The target was a DUF4102 domain-containing protein from Kiritimatiellia bacterium.

Target sequence: MIKKTKKTAAYRRVASRLKRLLTDGQVIEGSLSRVTAGSAAHWHLTRKVNGRTQTLYVPMSSVEEVRDWIRRWKEAKRLLKELGDCSRSVLASSAPRRATTGGSASSGSSGAGRPRSRTTAKRSGR

Starting minibinder sequence: MSELERLWRLLGEAGSQEEYMAVKVRLVDYYARNGMEREALRVIREMGNMGMSERDLRRHRRYVRSMFQ

Structure prediction before any mutation:
């Protein structure tokens, strides 16, 4: 049997915001650049993939929509980082703290009977 | 309006990736016919950034180079 860590309320809240963001609209990675020649202007959406530039043409009628998709991509990235931060907090708060006998005896040996770190001298079969 | 200005206008008026790429191909031909090899090769590189296959890119590069040999 595998015991899984439960999601916190904070994690669920951020996950809901991310889900809503992704279902309410589209996302796309990239930067919009305006390209001009003479009196003409048009738009490119570019990104780097494994160090190589990838470019899409963006018709003028789509520029504002694509700008919104980019904004949503950046927000989705931010929310994903927040999810990771929520999980990190759970791990950090899992530090054991069951010195139930702590009463007045803060004398509990603070000598950090800290076990020695790993040692690879463990060679079985020898 | 010059041919070059017309081609630039068509880039801005393209309604699809395919139309946009077709105008890029016409630009390559324009630059090659007008002795502008470096510009033609630059457009070919841009076409690669936009997903044109390596086989097609080689064909266009070969065309351009033939104009200067």
């Amino acid at each position: 049997m595998i015991k899984k860590t439960k999601k916190t309320a904070a994690y669920r809240r951020v996950a809901s915001r991310l889900k809503r963001l992704l279902t309410d609209g589209q996302v796309i990675e990239g930067s919009l650049s305006r390209v001009t020649a003479g009196s003409a202007a048009h738009w490119h959406l570019t990104r780097k993939v494994n160090g190589r530039t990838q470019t899409l043409y963006v018709p003028m009628s789509s520029v504002e929509e694509v700008r919104d998709w980019i904004r949503r991509w950046k927000e989705a990235k931010r929310l994903l980082k927040e999810l990771g931060d929520c999980s990190r907090s759970v791990l950090a708060s899992s530090a054991p703290r069951r010195a139930t006998t702590g009463g007045s005896a803060s004398s509990g040996s603070s000598g950090a009977g800290r076990p020695r770190s790993r040692t690879t001298a463990k060679r079985s079969g020898r | 309006m010059s041919e070059l200005e017309r081609l630039w206008r068509l880039l801005g008026e393209a309604g699809s990736q395919e139309e946009y790429m077709a105008v890029k191909v016409r630009l390559v031909d324009y630059y090659a016919r007008n002795g502008m090899e470096r510009e033609a090769l630059r457009v070919i590189r841009e076409m690669g950034n936009m997903g044109m296959s390596e086989r097609d890119l080689r064909r266009h590069r070969r065309y351009v180079r033939s104009m200067f040999q």

All structures and binding effects described here were computed, and experiments might show something different.

In the model, A14N appeared to leave the binder worse at binding the target than the starting design. A14, in the loop after the binder's first helix, had rested against target Y57 and hydrogen-bonded to it through its backbone. With asparagine, the complex could not be placed reliably. The larger, polar side chain may have fitted poorly so close to the aromatic ring.

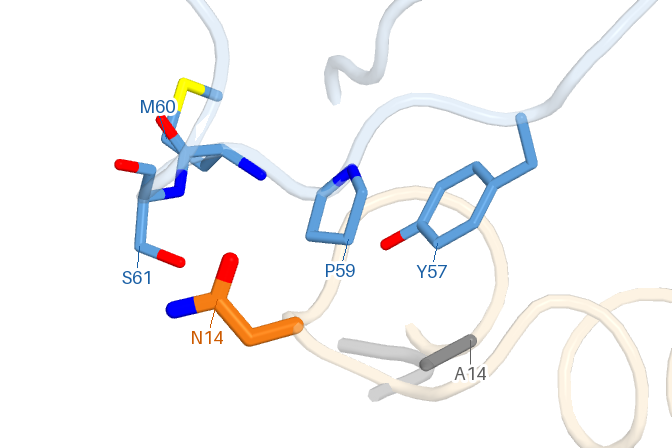
A14N overlaid on the earlier design's pose, with the old side chain in gray, the new one in orange and target Y57, P59, M60 and S61 in blue. Dashes in these pictures mark polar contacts in a single prediction; the description keeps to bonds found in a majority of the models.

Q17N was a predicted gain for binding, and the variant became the incumbent. In the binder's second helix, both glutamine and asparagine lay against target Y57 and hydrogen-bonded to its backbone. The contacts therefore did not explain the gain, although the shorter amide may have made the same bond with less loss of flexibility.

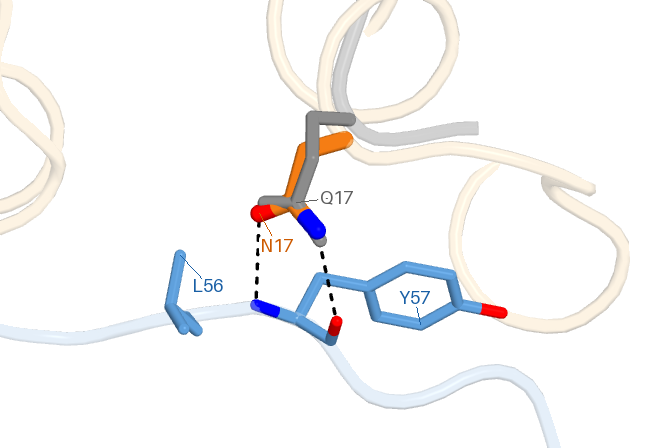
Q17N beside target L56 and Y57.

G12L/N49L likely made the binder much looser than the incumbent, and no dependable pose emerged. G12, in the binder's first helix, had only grazed target H42 and Y57. N49, in the third helix, had touched target T53 and formed a backbone-to-backbone hydrogen bond with T55. Leucine added bulk at one site and removed a polar group at the other, and this variant alone could not separate the two effects.

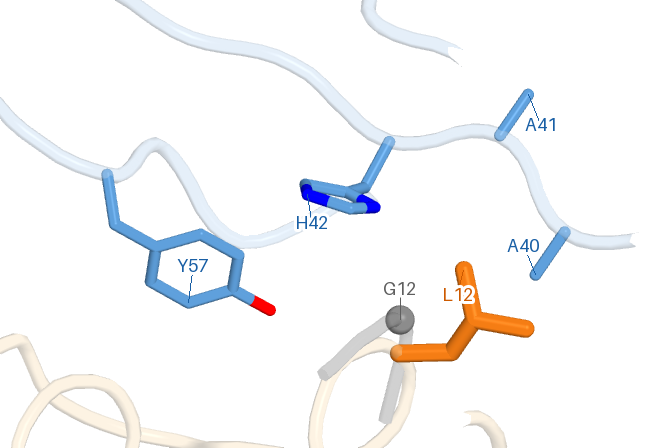
G12L among target A40, A41, H42 and Y57.

The computed effect of K24L on binding, judged against the incumbent, was an improvement, and the edit was carried forward. Neither residue at this second-helix position touched the target consistently. Elsewhere, however, the backbone of binder L11 gained a hydrogen bond to target Y57, while binder Y20 settled against target H44 and binder E46 hydrogen-bonded to it. Leucine may have acted indirectly, improving the packing of the binder's helices and so the placement of its interface residues.

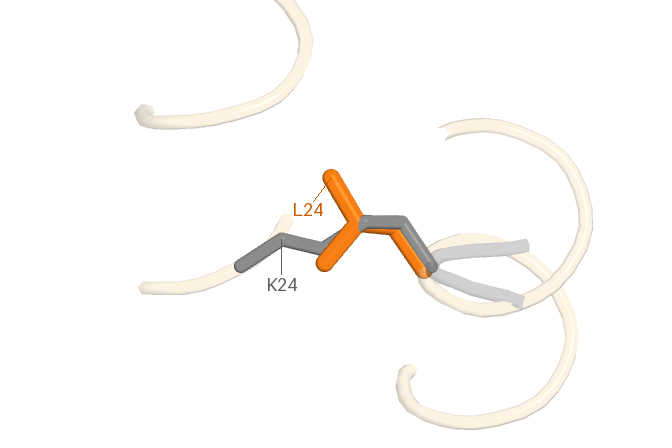
K24L, with no target residue near enough to be drawn.

In the model, W8F/G12A appeared to leave the binder better at binding the target, and both edits were kept. In the binder's first helix, F8 covered target A37 and G38 as tryptophan had. A12 retained the backbone hydrogen bond to target Y57 that G12 made in the incumbent. A smaller ring may have suited these small target residues, and alanine generally stabilizes a helix relative to glycine, but neither edit could be credited separately.

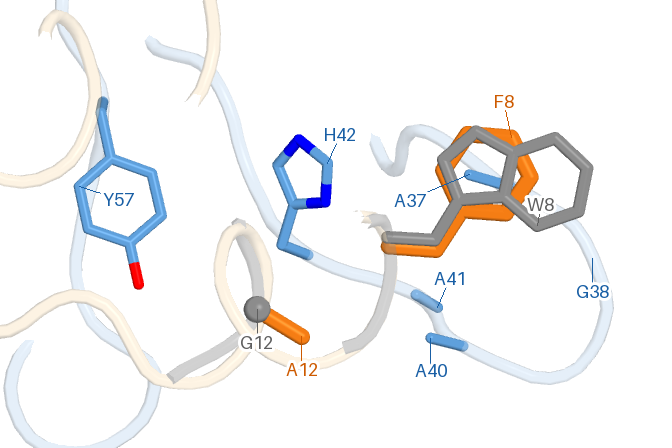
W8F/G12A with target A37, G38, A40, A41, H42 and Y57.

Y20K was a large predicted loss for binding. From the binder's second helix, Y20 had lain against target H42, H44 and Y57 and hydrogen-bonded to both histidines. The lysine variant had no reliable pose. A flexible, charged chain was presumably a poor substitute for a flat ring with a hydroxyl positioned among these aromatic side chains.

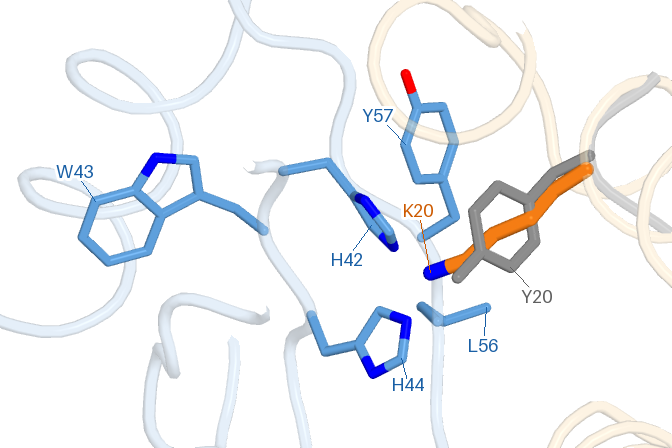
Y20K superimposed on the earlier design's pose, near target H42, W43, H44, L56 and Y57.

F8M/Y20H likely made the binder far looser than the incumbent. Binder M8 still touched target A37 but no longer G38. Binder H20 kept contact with target H42 and Y57 and a hydrogen bond to H44, but lost the bond to H42 and the packing against H44, which binder E46 now touched. Both substitutions thus reduced their residue's coverage of the target, and either could have driven the loss.

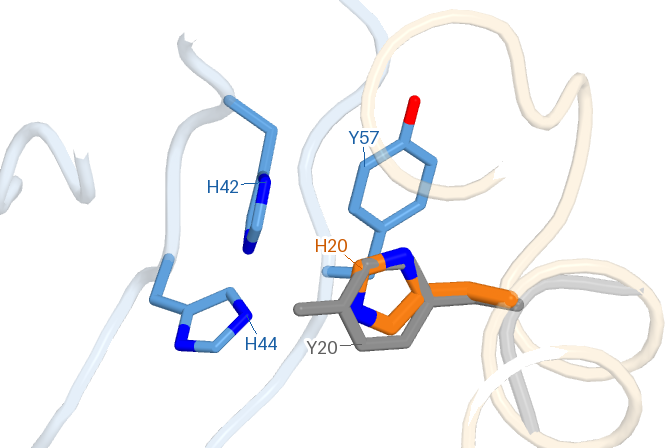
Y20H facing target H42, H44 and Y57.

The computed effect of F8Y on binding was neutral, so the incumbent retained phenylalanine. Tyrosine lay across target A37 and G38 in the same way, and its hydroxyl found no partner on the target. The ring they shared appeared sufficient for this contact.

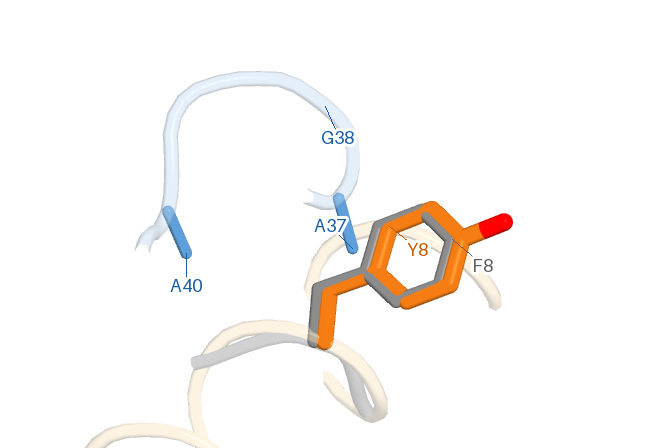
F8Y next to target A37, G38 and A40.

In the model, M50I appeared to leave the binder much worse at binding the target. M50, in the binder's third helix, had stretched along target strand residues T55, L56 and Y57, whereas isoleucine reached only T55. Hydrophobicity alone was evidently not enough, and the shorter, branched side chain probably could not follow the strand as methionine did.

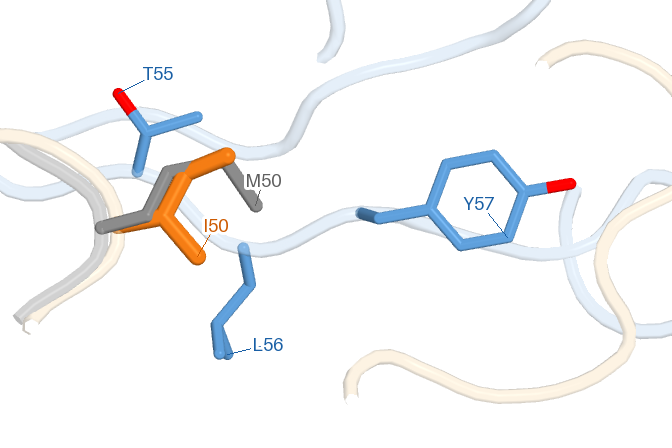
M50I alongside target T55, L56 and Y57.

L11F was a predicted loss for binding. Like leucine, phenylalanine at this first-helix position touched target H42 and kept the backbone hydrogen bond to Y57. However, neighboring binder A12 lost its own backbone bond to target Y57, suggesting that the bulkier ring had shifted the end of the helix.

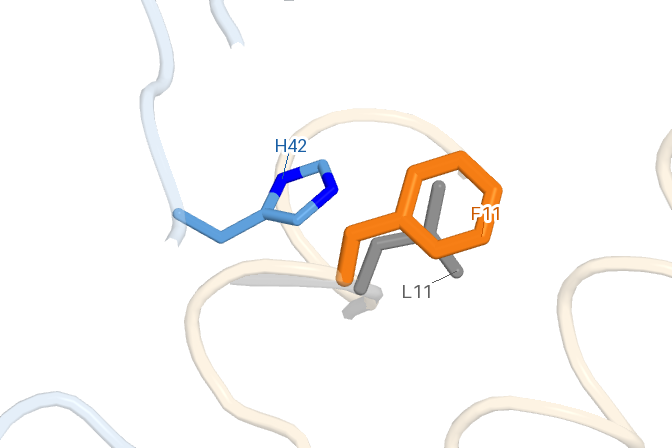
L11F against target H42.

L11K likely made the binder much looser than the incumbent. Lysine still touched target H42, but the hydrogen bond from its backbone to Y57 disappeared. Together with the phenylalanine result, this suggested that a compact, nonpolar side chain at binder position 11 helped hold the helix backbone in place against the target.

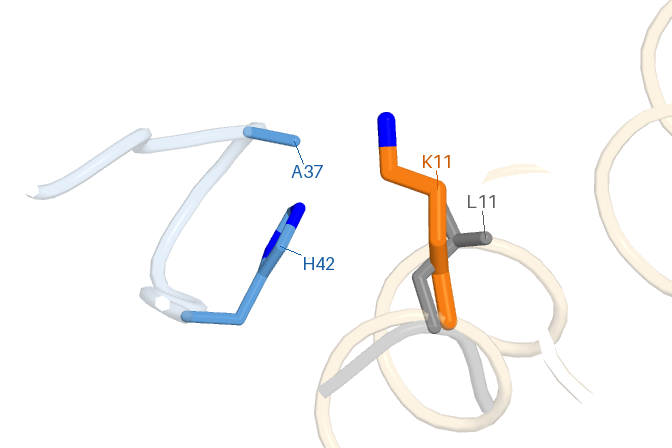
L11K near target A37 and H42.

The computed effect of N49L, judged against the incumbent, was neutral, and it was not adopted. Binder L49 preserved both the contact with target T53 and the backbone pairing with T55, which did not require an amide side chain. This pointed to G12L as the likelier cause of the earlier G12L/N49L loss, although the incumbent had changed in between.

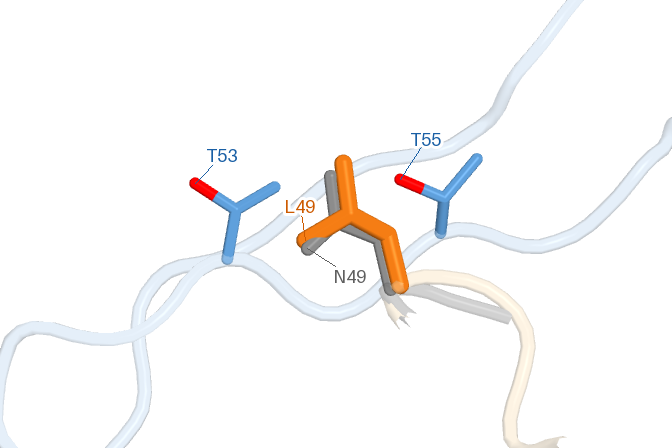
N49L beside target T53 and T55.

In the model, E13M appeared to leave the binder no better or worse at binding the target, and E13 was retained. Both residues, late in the binder's first helix, only brushed target Y57, so exchanging a charge for a nonpolar group had little to act on. A new hydrogen bond between binder E5 and target S39 brought no evident benefit.

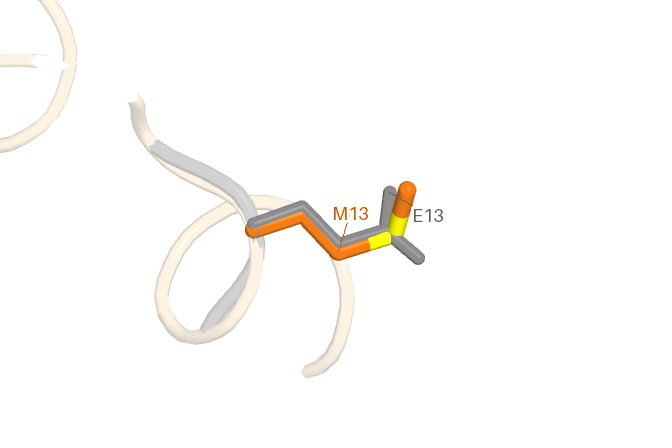
E13M, with no target residue close enough to appear.

A12Y was a large predicted loss for binding. Binder Y12 kept the backbone hydrogen bond to target Y57 and added contacts with A40, A41 and M60, so the contacts alone did not account for the result. Fitting a large ring where the helix approached the target closely may have introduced strain, which would also agree with the G12L/N49L outcome.

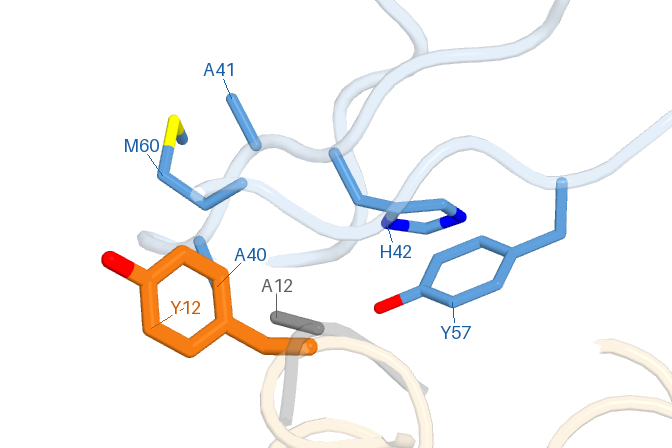
A12Y amid target A40, A41, H42, Y57 and M60.

A14M likely made the binder far looser than the incumbent. The binder's loop alanine had both touched and hydrogen-bonded to target Y57, but with methionine the model found no trustworthy arrangement of the complex. Since polar asparagine and nonpolar methionine had both been unfavorable here, size seemed the more probable constraint.

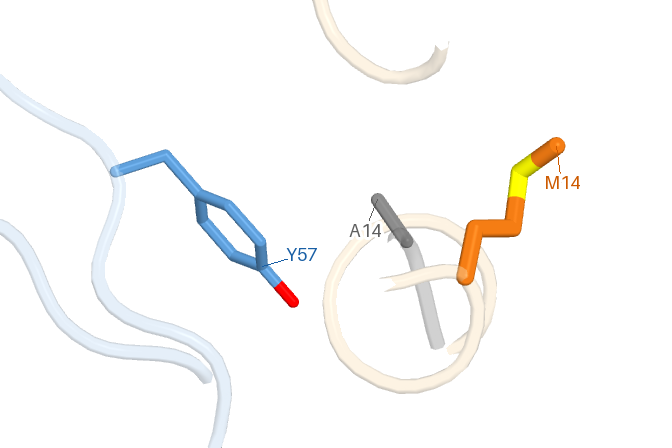
A14M laid over the earlier design's pose, next to target Y57.

The computed effect of R9K on binding was neutral, leaving the incumbent unchanged. R9, in the binder's first helix, had made only glancing contact with target A40, and lysine made no persistent contact. The edit conserved the positive charge at a position that appeared peripheral.

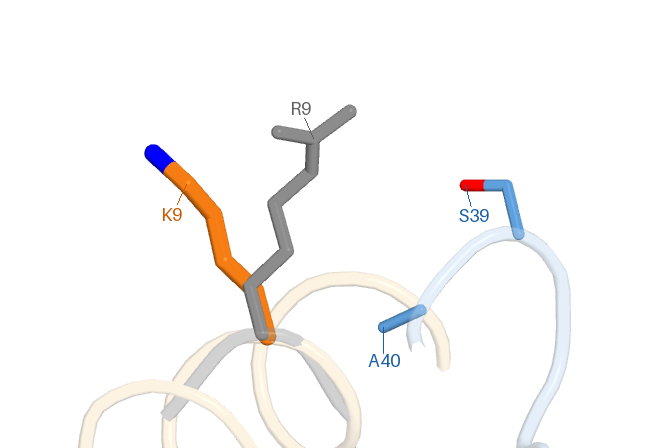
R9K near target S39 and A40.

In the model, M50W appeared to leave the binder much worse at binding the target. Where binder M50 had followed target T55, L56 and Y57, tryptophan gave no reliable pose. Its rigid double ring was probably too bulky. Alongside M50I, this suggested that the site needed both the reach and the slim, flexible shape of methionine.

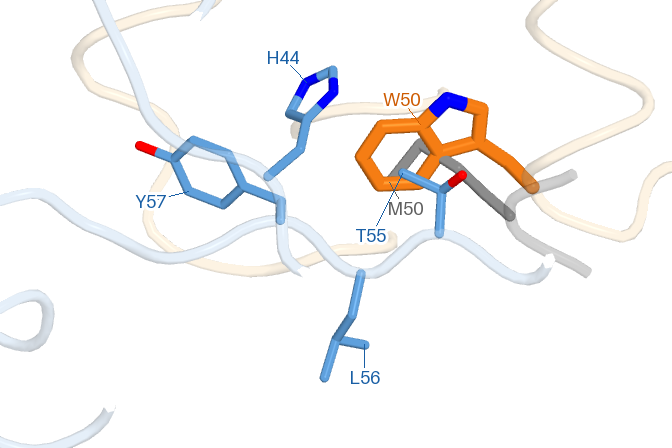
M50W with target H44, T55, L56 and Y57.

Y20V was a large predicted loss for binding, and the placement of the binder was again uncertain. Valine had no hydroxyl for target H42 and H44 and no ring to lie against them and Y57. Every variant that replaced binder Y20 had scored far below the incumbent in the predictions, consistent with a need for tyrosine's combination of length, aromatic surface and hydrogen bonding.

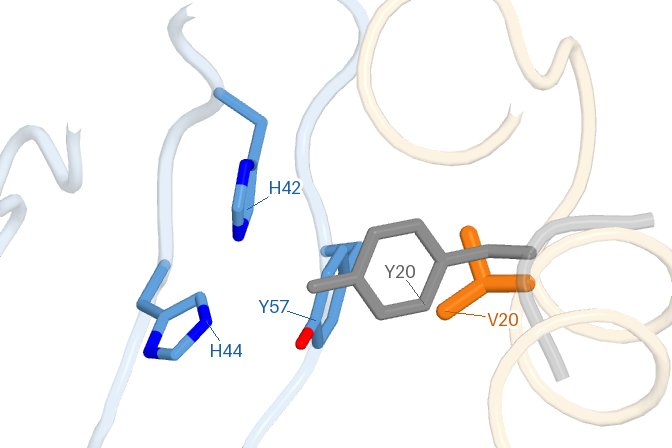
Y20V placed on the earlier design's pose, facing target H42, H44 and Y57.

The best design overall carried W8F/G12A/Q17N/K24L. It was predicted to bind far better than the starting design, and its interface was modelled with confidence.

Final sequence: MSELERLFRLLAEAGSNEEYMAVLVRLVDYYARNGMEREALRVIREMGNMGMSERDLRRHRRYVRSMFQ

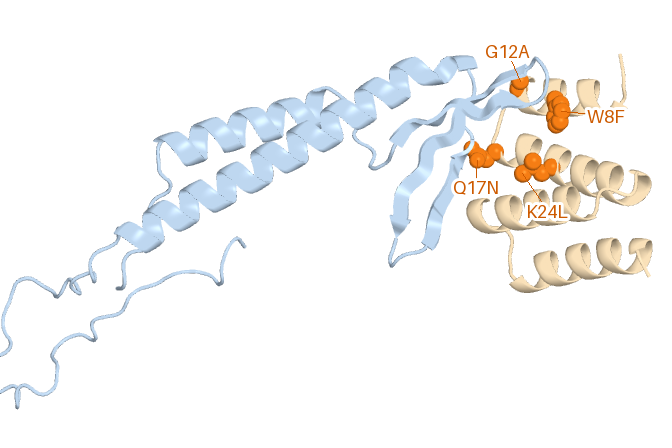
The whole final complex, with the target in pale blue, the binder in pale orange and the side chains that differ from the start as orange spheres.

The predictions favored a binder that closely surrounded target Y57 while engaging H42 and H44 on a nearby strand. The backbones of binder residues 11, 12 and 14 hydrogen-bonded to Y57, and the preferred side chains there were modest: leucine at 11, against target H42, and small residues such as alanine at 12 and 14. Binder position 17 favored asparagine for bonding to the Y57 backbone, position 20 favored tyrosine to span both target histidines and Y57, and position 50 favored methionine along target T55 to Y57. Phenylalanine or tyrosine at binder position 8 served equally over target A37 and G38, and leucine at 24 helped without steady target contact. Binder positions 9, 13 and 49 tolerated the substitutions tried, with 49 keeping its backbone bond to target T55. The changes to avoid, according to the predictions, were added bulk at binder positions 12 and 14, a charge or an aromatic ring at 11, removal of the tyrosine at 20, and a branched or bulky replacement for the methionine at 50.